User: The target is RNA polymerase subunit sigma-70 from an unclassified Sporosarcina, possibly just one domain: MKKRGKIKKGLVSQLKENGTTAQHHMDMVDNYLTMWDMAQALEVDFHNNGVKVMTSTGSKINPSIPEYTKTNNQMLRLLSEMGLKPVRQEPEVDPDEDY

The starting design is an 88-residue minibinder: SPNISNVIRPFSRLLRMLEQGYENGNPDSSAKVLLALVRQYLSDPDASDEIKSLARQVLDIYEEGKKDGNPEKVTSRIRELIDKFENS

Modelled complex:
């Protein structure tokens, strides 16, 4: 199963558990996934084309980086608006390292 | 399946990046991200015909403007296209 499909199923499953499967919440899932699509394209760009780009005024930070950050923050806000939390996987790998 | 109203925002944001690229003298770098998303939707079996139509027209406008050497026409035409899909 493609990663996008796994993300969608996870979000829908959590919404079903919360009893929040109205059209508004399903639209939020779609919005989250479209933001995820953009975030993936931005991440591919700065990984392939570097953290700096040349402009008419010299070398500047690749604008894909701050745009990725904005997109990631919007995705976190969408999770919050859907009443969802970032899923923490359990058990964590060696949590007693810093007991 | 993605719907057109939620796809408009990514295209609008990436168009703004392209506009800034033209202002800063490096539009090619900014165009790569927009075109990557365009090509992703064109190859996505889950994308609706409406989203594929938007993506195809964006690609056509960019390629025509690059051939003609008229960068301001590119961004204004893509802006008009996005506004058309947003209001339809």
């Amino acid at each position: 199963m493609k990663k996008r499909g796994k993300i969608k199923k996870g979000l829908v499953s959590q919404l079903k558990e919360n009893g929040t499967t109205a059209q508004h919440h399903m639209d939020m899932v779609d919005n989250y996934l479209t933001m995820w699509d953009m975030a993936q394209a931005l991440e591919v760009d700065f990984h392939n084309n570097g953290v700096k780009v040349m402009t008419s005024t010299g070398s500047k930070i690749n604008p894909s980086i701050p745009e990725y950050t904005k997109t990631n923050n919007q995705m976190l806000r969408l999770l919050s608006e859907m009443g969802l939390k970032p899923v923490r996987q359990e058990p964590e790998v060696d949590p007693d390292e810093d007991y | 399946s993605p719907n057109i109203s939620n796809v408009i925002r990514p295209f609008s944001r990436l168009l703004r990046m392209l506009e800034q690229g033209y202002e800063n003298g490096n539009p090619d770098s900014s165009a790569k991200v927009l075109l990557a998303l365009v090509r992703q939707y064109l190859s996505d079996p889950d994308a609706s015909d409406e989203i594929k139509s938007l993506a195809r027209q964006v690609l056509d406008i960019y390629e025509e403007g690059k051939k003609d050497g008229n960068p301001e026409k590119v961004t204004s035409r893509i802006r008009e296209l996005i506004d058309k899909f947003e209001n339809s």

How does it sit?

Expert: All structures and binding effects here come from prediction, with none measured in a laboratory. The binder's first helix lays Pro10, Arg13, Leu14 and Met17 across target Thr34, Met38, Leu42 and Glu67. Its second helix meets target Asp37, Ala41 and Asp45, while binder Asn24 and Asn26 hydrogen-bond to target Ser56 and Met54.

User: The first step changes binder aspartate 28 to asparagine. What happens?

Expert: Asp28, in the second helix, has no stable target contact. The mutation is predicted to be severely damaging, leaving no reliable pose. The contacts don't explain why.

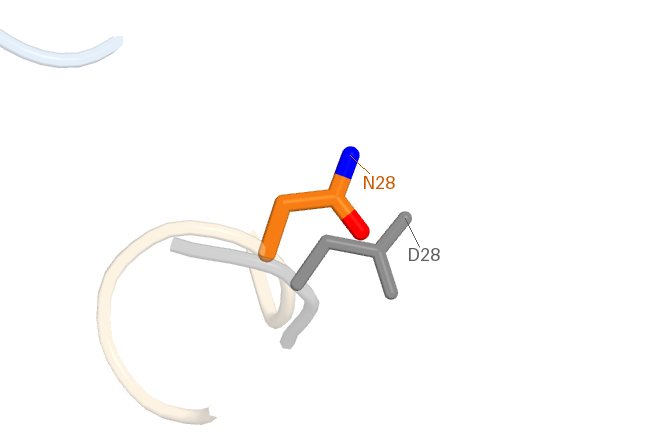
Aspartate 28 to asparagine, overlaid on the parent's pose, with the old side chain gray, the new orange, and no target residue (otherwise blue) near enough to draw. In every panel, a dashed line is a polar contact in that particular model; the description keeps to bonds found in a majority of the models.

User: Serine 1 to asparagine, with arginine 13 to leucine?

Expert: Ser1 grazes target Lys8 and Asp30. Arg13 rests on target Met38, salt-bridges Glu67 and hydrogen-bonds to Thr71 and Gln74. This variant is far less likely to bind, by the model, and cannot be placed confidently. Leucine lacks arginine's polar tip, a plausible cause, though two residues change together.

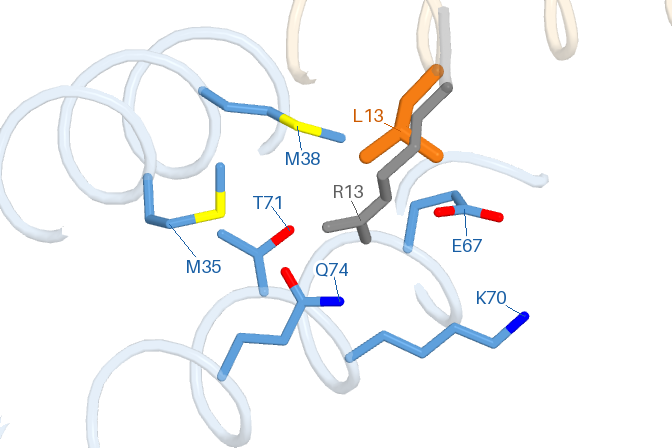
Arginine 13 to leucine, with target Met38, Glu67, Thr71 and Gln74.

User: Valine 7 to threonine, with arginine 9 to glycine?

Expert: In the first helix, Val7 brushes target Thr34 and Arg9 lies against Met35. The pair is predicted to be very damaging. Neither replacement keeps a lasting contact, and binder Asn3 and Asn6 lose their hydrogen bonds to target Asp30. Flexible glycine may loosen the helix, but threonine could contribute.

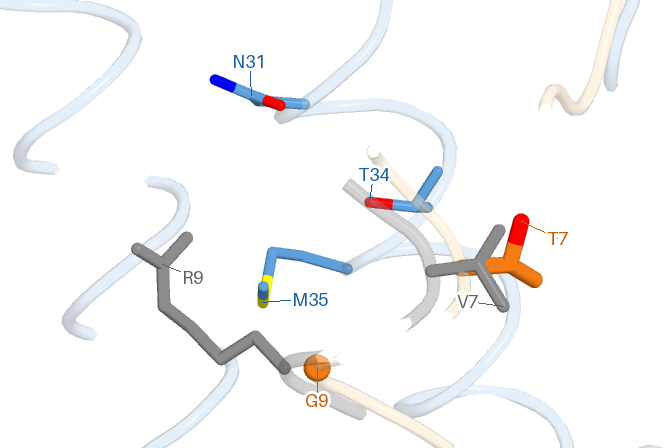
Valine 7 to threonine and arginine 9 to glycine, with target Asn31, Thr34 and Met35.

User: Proline 10 to alanine?

Expert: Pro10 sits against target Thr34 and Met38. The mutation is predicted to be advantageous, and this design becomes the parent. Ala10 keeps the Met38 contact, and binder Ser29 gains a hydrogen bond to target Asp45, although binder Asn6 and Met17 lose their contacts with target Asp27 and Pro63. Alanine restores a backbone hydrogen-bond donor, probably steadying the helix.

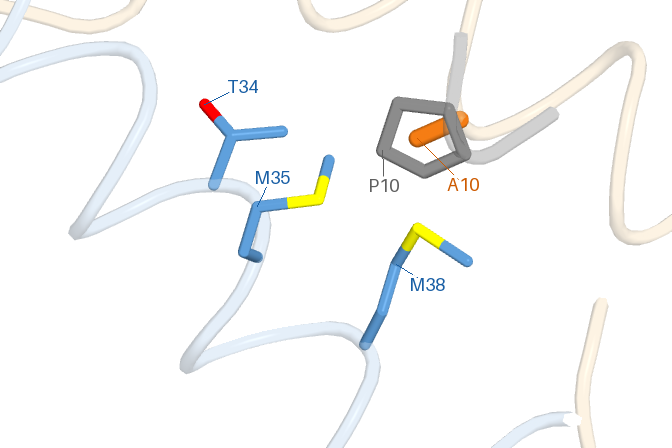
Proline 10 to alanine, with target Thr34, Met35 and Met38.

User: Arginine 13 to proline?

Expert: Arg13 retains its partners and also lies against target Lys70, a like charge. By the model, the variant is much less likely to bind. Pro13 touches target Met38 and Glu67 without the polar bonds, while binder Ala10 loses Met38 and Ser29 its Asp45 bond. Proline may also distort the helix.

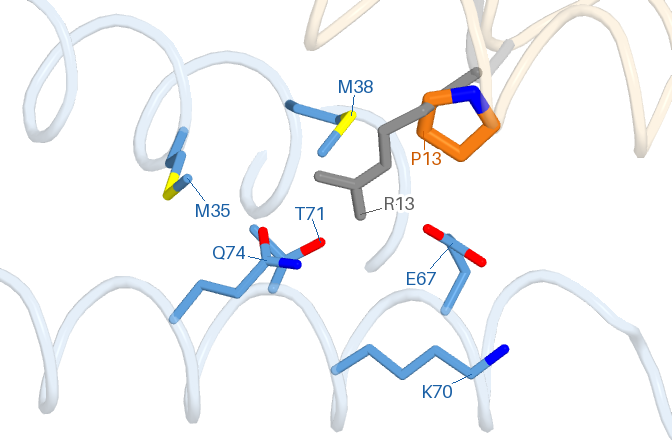
Arginine 13 to proline, with target Met38, Glu67, Thr71 and Gln74.

User: Arginine 13 to isoleucine, with valine 33 to serine?

Expert: Arg13 holds its polar network, and Val33, in the second helix, nestles against target Ala41, Leu42 and Asp45. This step is predicted to be heavily damaging, with no dependable pose. Losing either the polar bonds or valine's hydrophobic packing could be responsible.

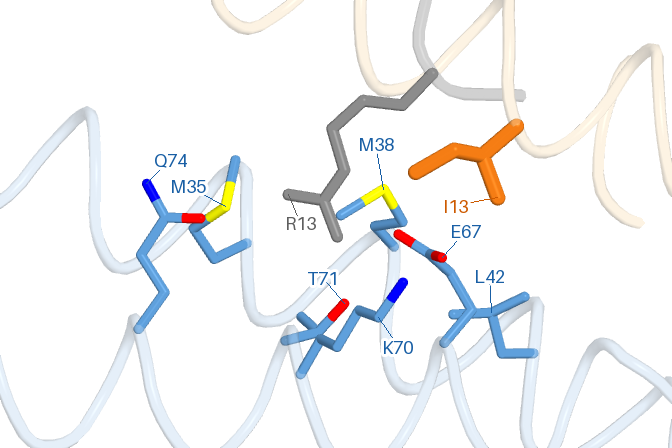
Arginine 13 to isoleucine, with target Met38, Leu42, Glu67, Thr71 and Gln74.

User: Arginine 13 to alanine?

Expert: Arg13 spans from target Met38 to Glu67, Thr71 and Gln74. Binding is far less likely, by the model. Ala13 only skims Met38 and Glu67. Since alanine suits helices and nothing else changes, arginine's reach and polar bonds appear to be what matters.

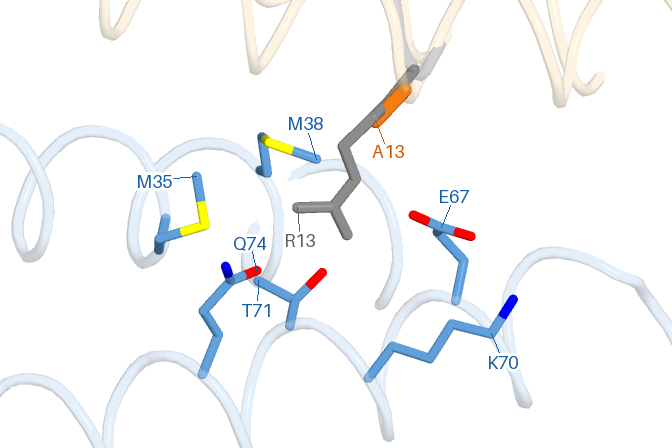
Arginine 13 to alanine, with target Met38, Glu67, Thr71 and Gln74.

User: Methionine 17 to phenylalanine?

Expert: Met17 lies against target Leu42, Ser64 and Glu67. The mutation is predicted to be strongly damaging. Phe17 keeps those neighbors and adds Pro63, so the contacts don't account for it. Perhaps a rigid ring fits less well than a flexible chain.

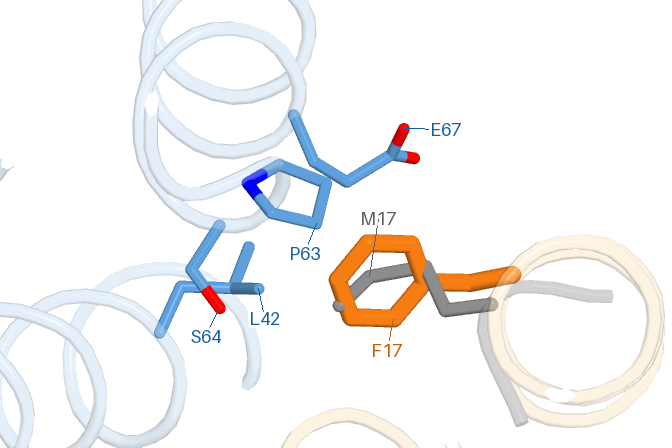
Methionine 17 to phenylalanine, with target Leu42, Pro63, Ser64 and Glu67.

User: Asparagine 26 to aspartate, with leucine 37 to valine?

Expert: Loop residue Asn26 now just grazes target Val53 and Met54, while Leu37, in the second helix, leans on target Asp37. The variant is less likely to bind, by the model. Asp26 grazes the same residues, and Val37 only brushes Asp37, Met38 and Ala41. Valine may be too short, though the added charge could matter too.

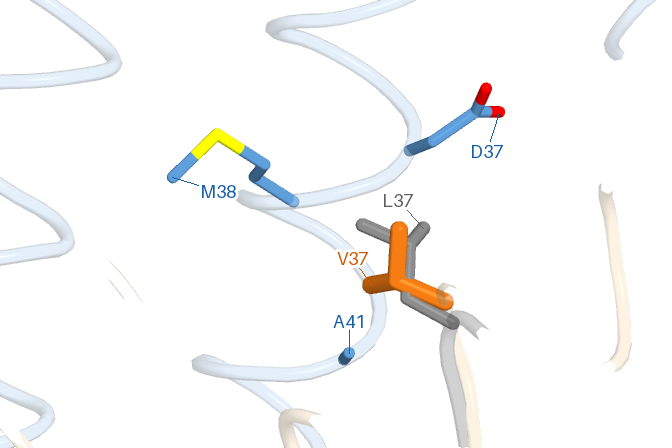
Leucine 37 to valine, with target Asp37, Met38 and Ala41.

User: Serine 29 to methionine?

Expert: Ser29, early in the second helix, hydrogen-bonds to target Asp45 and Asn49. The mutation is predicted to be very damaging, and no trustworthy pose emerges. Methionine lacks the hydroxyl and probably crowds this polar spot.

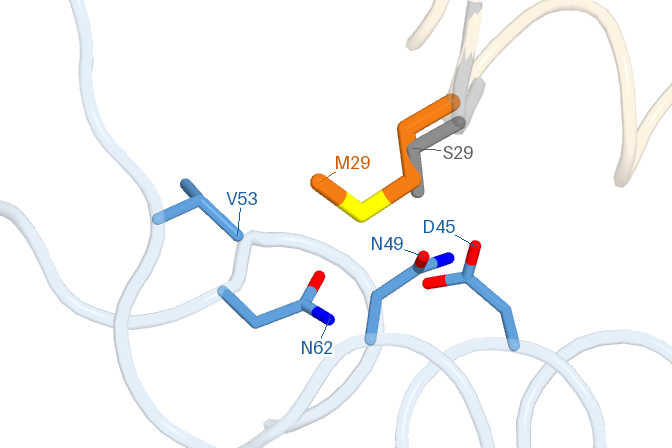
Serine 29 to methionine, with target Asp45, Asn49, Val53 and Asn62.

User: Leucine 37 to alanine?

Expert: Binder Leu37 rests on target Asp37. With alanine, the design is far less likely to bind, by the model, and its placement is uncertain. A methyl group presumably leaves a gap.

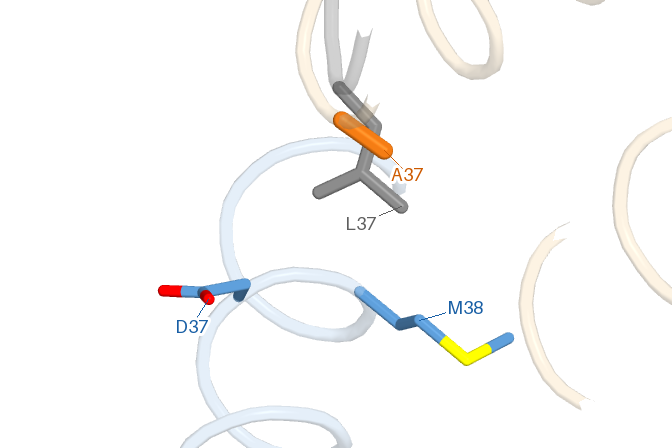
Leucine 37 to alanine, with target Asp37 and Met38.

User: Leucine 37 to methionine?

Expert: The same contact with target Asp37 is at stake. This mutation is predicted to be tolerated, with no clear gain, so the parent stays. Met37 reaches target Asp37 and Met38, suggesting that the position needs a fairly long nonpolar side chain.

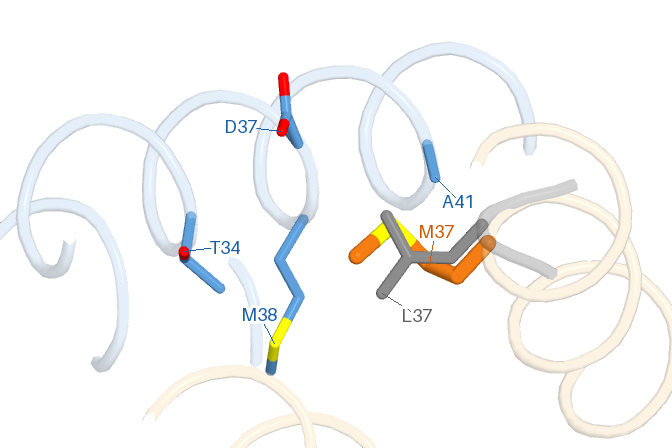
Leucine 37 to methionine, with target Thr34, Asp37, Met38 and Ala41.

User: Glutamate 23 to glutamine?

Expert: Glu23, late in the first helix, brushes target Ser56. The variant is about as likely to bind, by the model, and is not kept. Gln23 makes no lasting contact, so this peripheral charge seems dispensable.

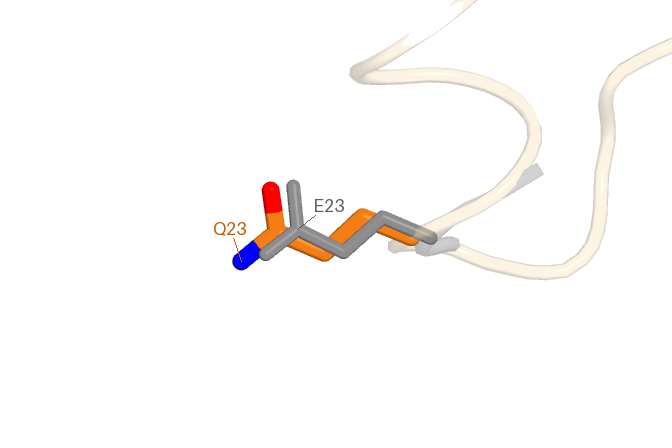
Glutamate 23 to glutamine, with no target residue near enough to draw.

User: Proline 2 to isoleucine, with lysine 32 to threonine?

Expert: Pro2, in the opening loop, grazes target Asp30, and Lys32, in the second helix, has no stable partner. The pair is predicted to be advantageous, and both mutations enter the parent. Ile2 skims target Arg4 and Asp30, and Thr32 skims Asp45. Binder Asn24 and Asn26 gain hydrogen bonds to target Ser56 and Met54, while Met17 loses Ser64. The benefit may be indirect, and neither mutation can be credited alone.

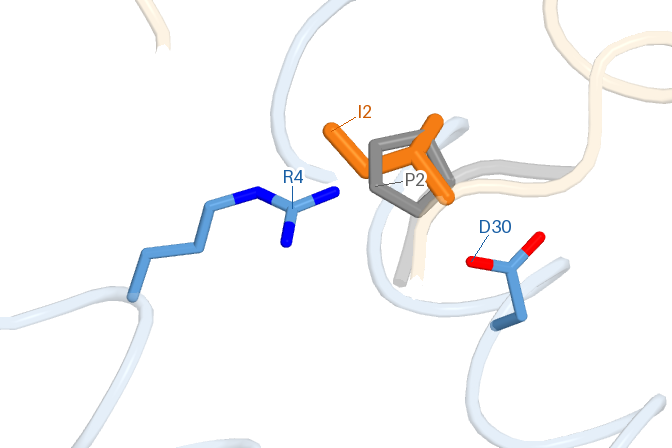
Proline 2 to isoleucine, with target Arg4 and Asp30.

User: Glutamine 40 to arginine?

Expert: Gln40, in the second helix, touches and hydrogen-bonds to target Asp37. The mutation is predicted to be tolerated, leaving the parent unchanged. Arg40 salt-bridges Asp37 but approaches the target's positive Arg4, so attraction and repulsion may cancel.

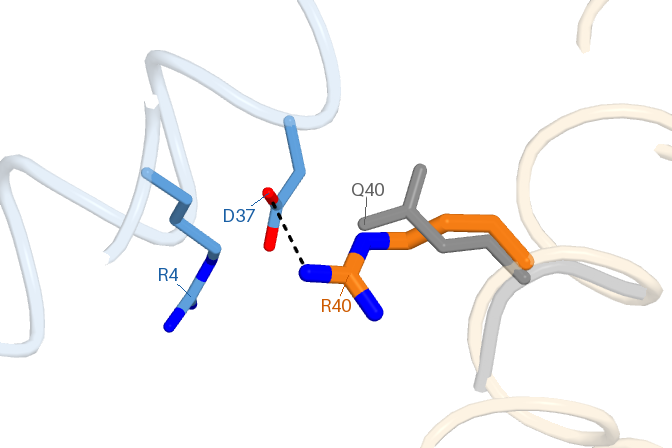
Glutamine 40 to arginine, with target Arg4 and Asp37.

User: Arginine 13 to proline, on this parent?

Expert: Arg13 still rests on target Met38 and bonds to Glu67, Thr71 and Gln74. Again the variant is much less likely to bind, by the model. Pro13 merely lies against Met38 and Glu67, and binder Ala10, Asn24 and Ser29 lose contacts. The newer mutations apparently cannot compensate for the missing arginine.

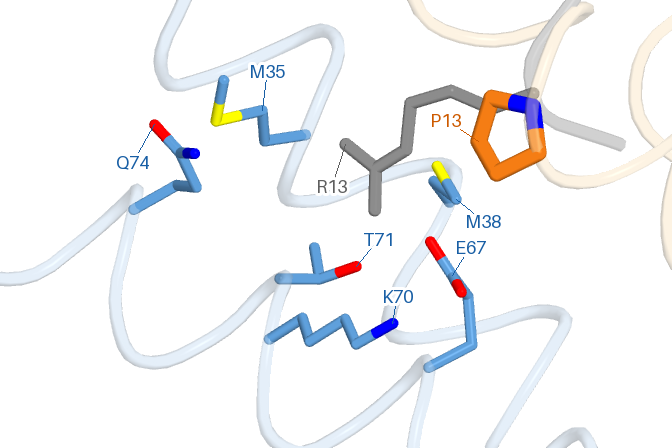
Arginine 13 to proline, with target Met38, Glu67, Thr71 and Gln74.

User: Serine 43 to aspartate?

Expert: Ser43, in the second helix, has no regular target contact. The mutation is predicted to be tolerated but is not adopted. Asp43 finds no partner either, which probably explains the indifference.

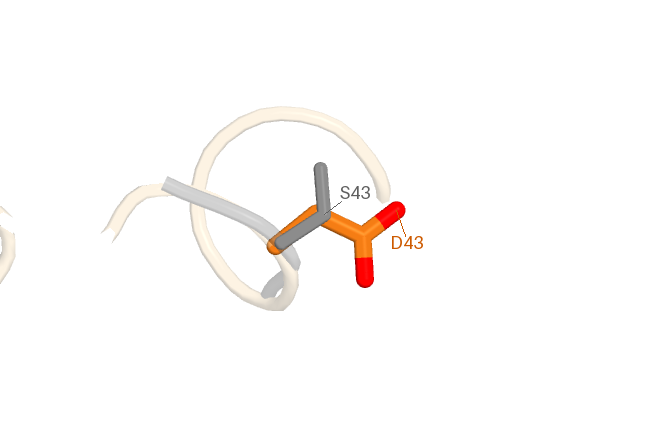
Serine 43 to aspartate, with no target residue near enough to draw.

User: Which design is best overall?

Expert: The one carrying proline 2 to isoleucine, proline 10 to alanine and lysine 32 to threonine. It is far more likely to bind than the start, by the model, and its predicted interface is confident.

Its sequence is: SINISNVIRAFSRLLRMLEQGYENGNPDSSATVLLALVRQYLSDPDASDEIKSLARQVLDIYEEGKKDGNPEKVTSRIRELIDKFENS

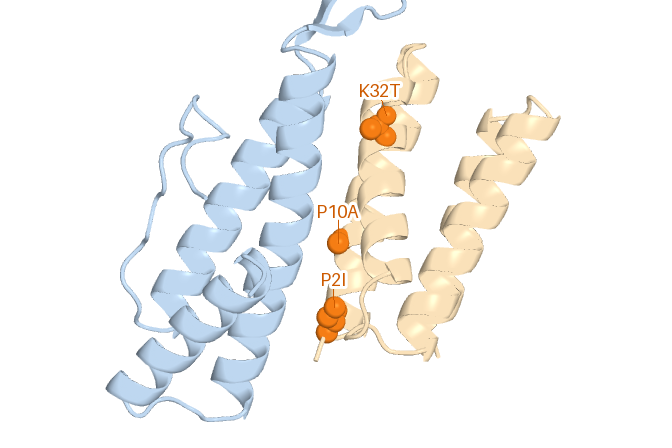
The final complex, with the target pale blue, the binder pale orange and the changed side chains as orange spheres.

User: What does this target want from a binder?

Expert: The predictions favor arginine at binder position 13, reaching across target Met38 to Glu67, Thr71 and Gln74. Around it, they favor alanine over proline at 10, flexible methionine at 17 against target Leu42, a small hydrogen-bonding serine at 29 for target Asp45, and leucine or methionine at 37. Binder Leu14 and Val33 add hydrophobic packing, while Asn6, Asn24, Asn26, Gln40 and Tyr41 supply hydrogen bonds, though their individual importance is unresolved. Ile2 and Thr32 are favored as a pair.

The predictions argue against nonpolar replacements at 13, phenylalanine at 17, methionine at 29, short side chains at 37, and threonine at 7 combined with glycine at 9. They also favor keeping binder Asp28, even though it has no steady hold on the target.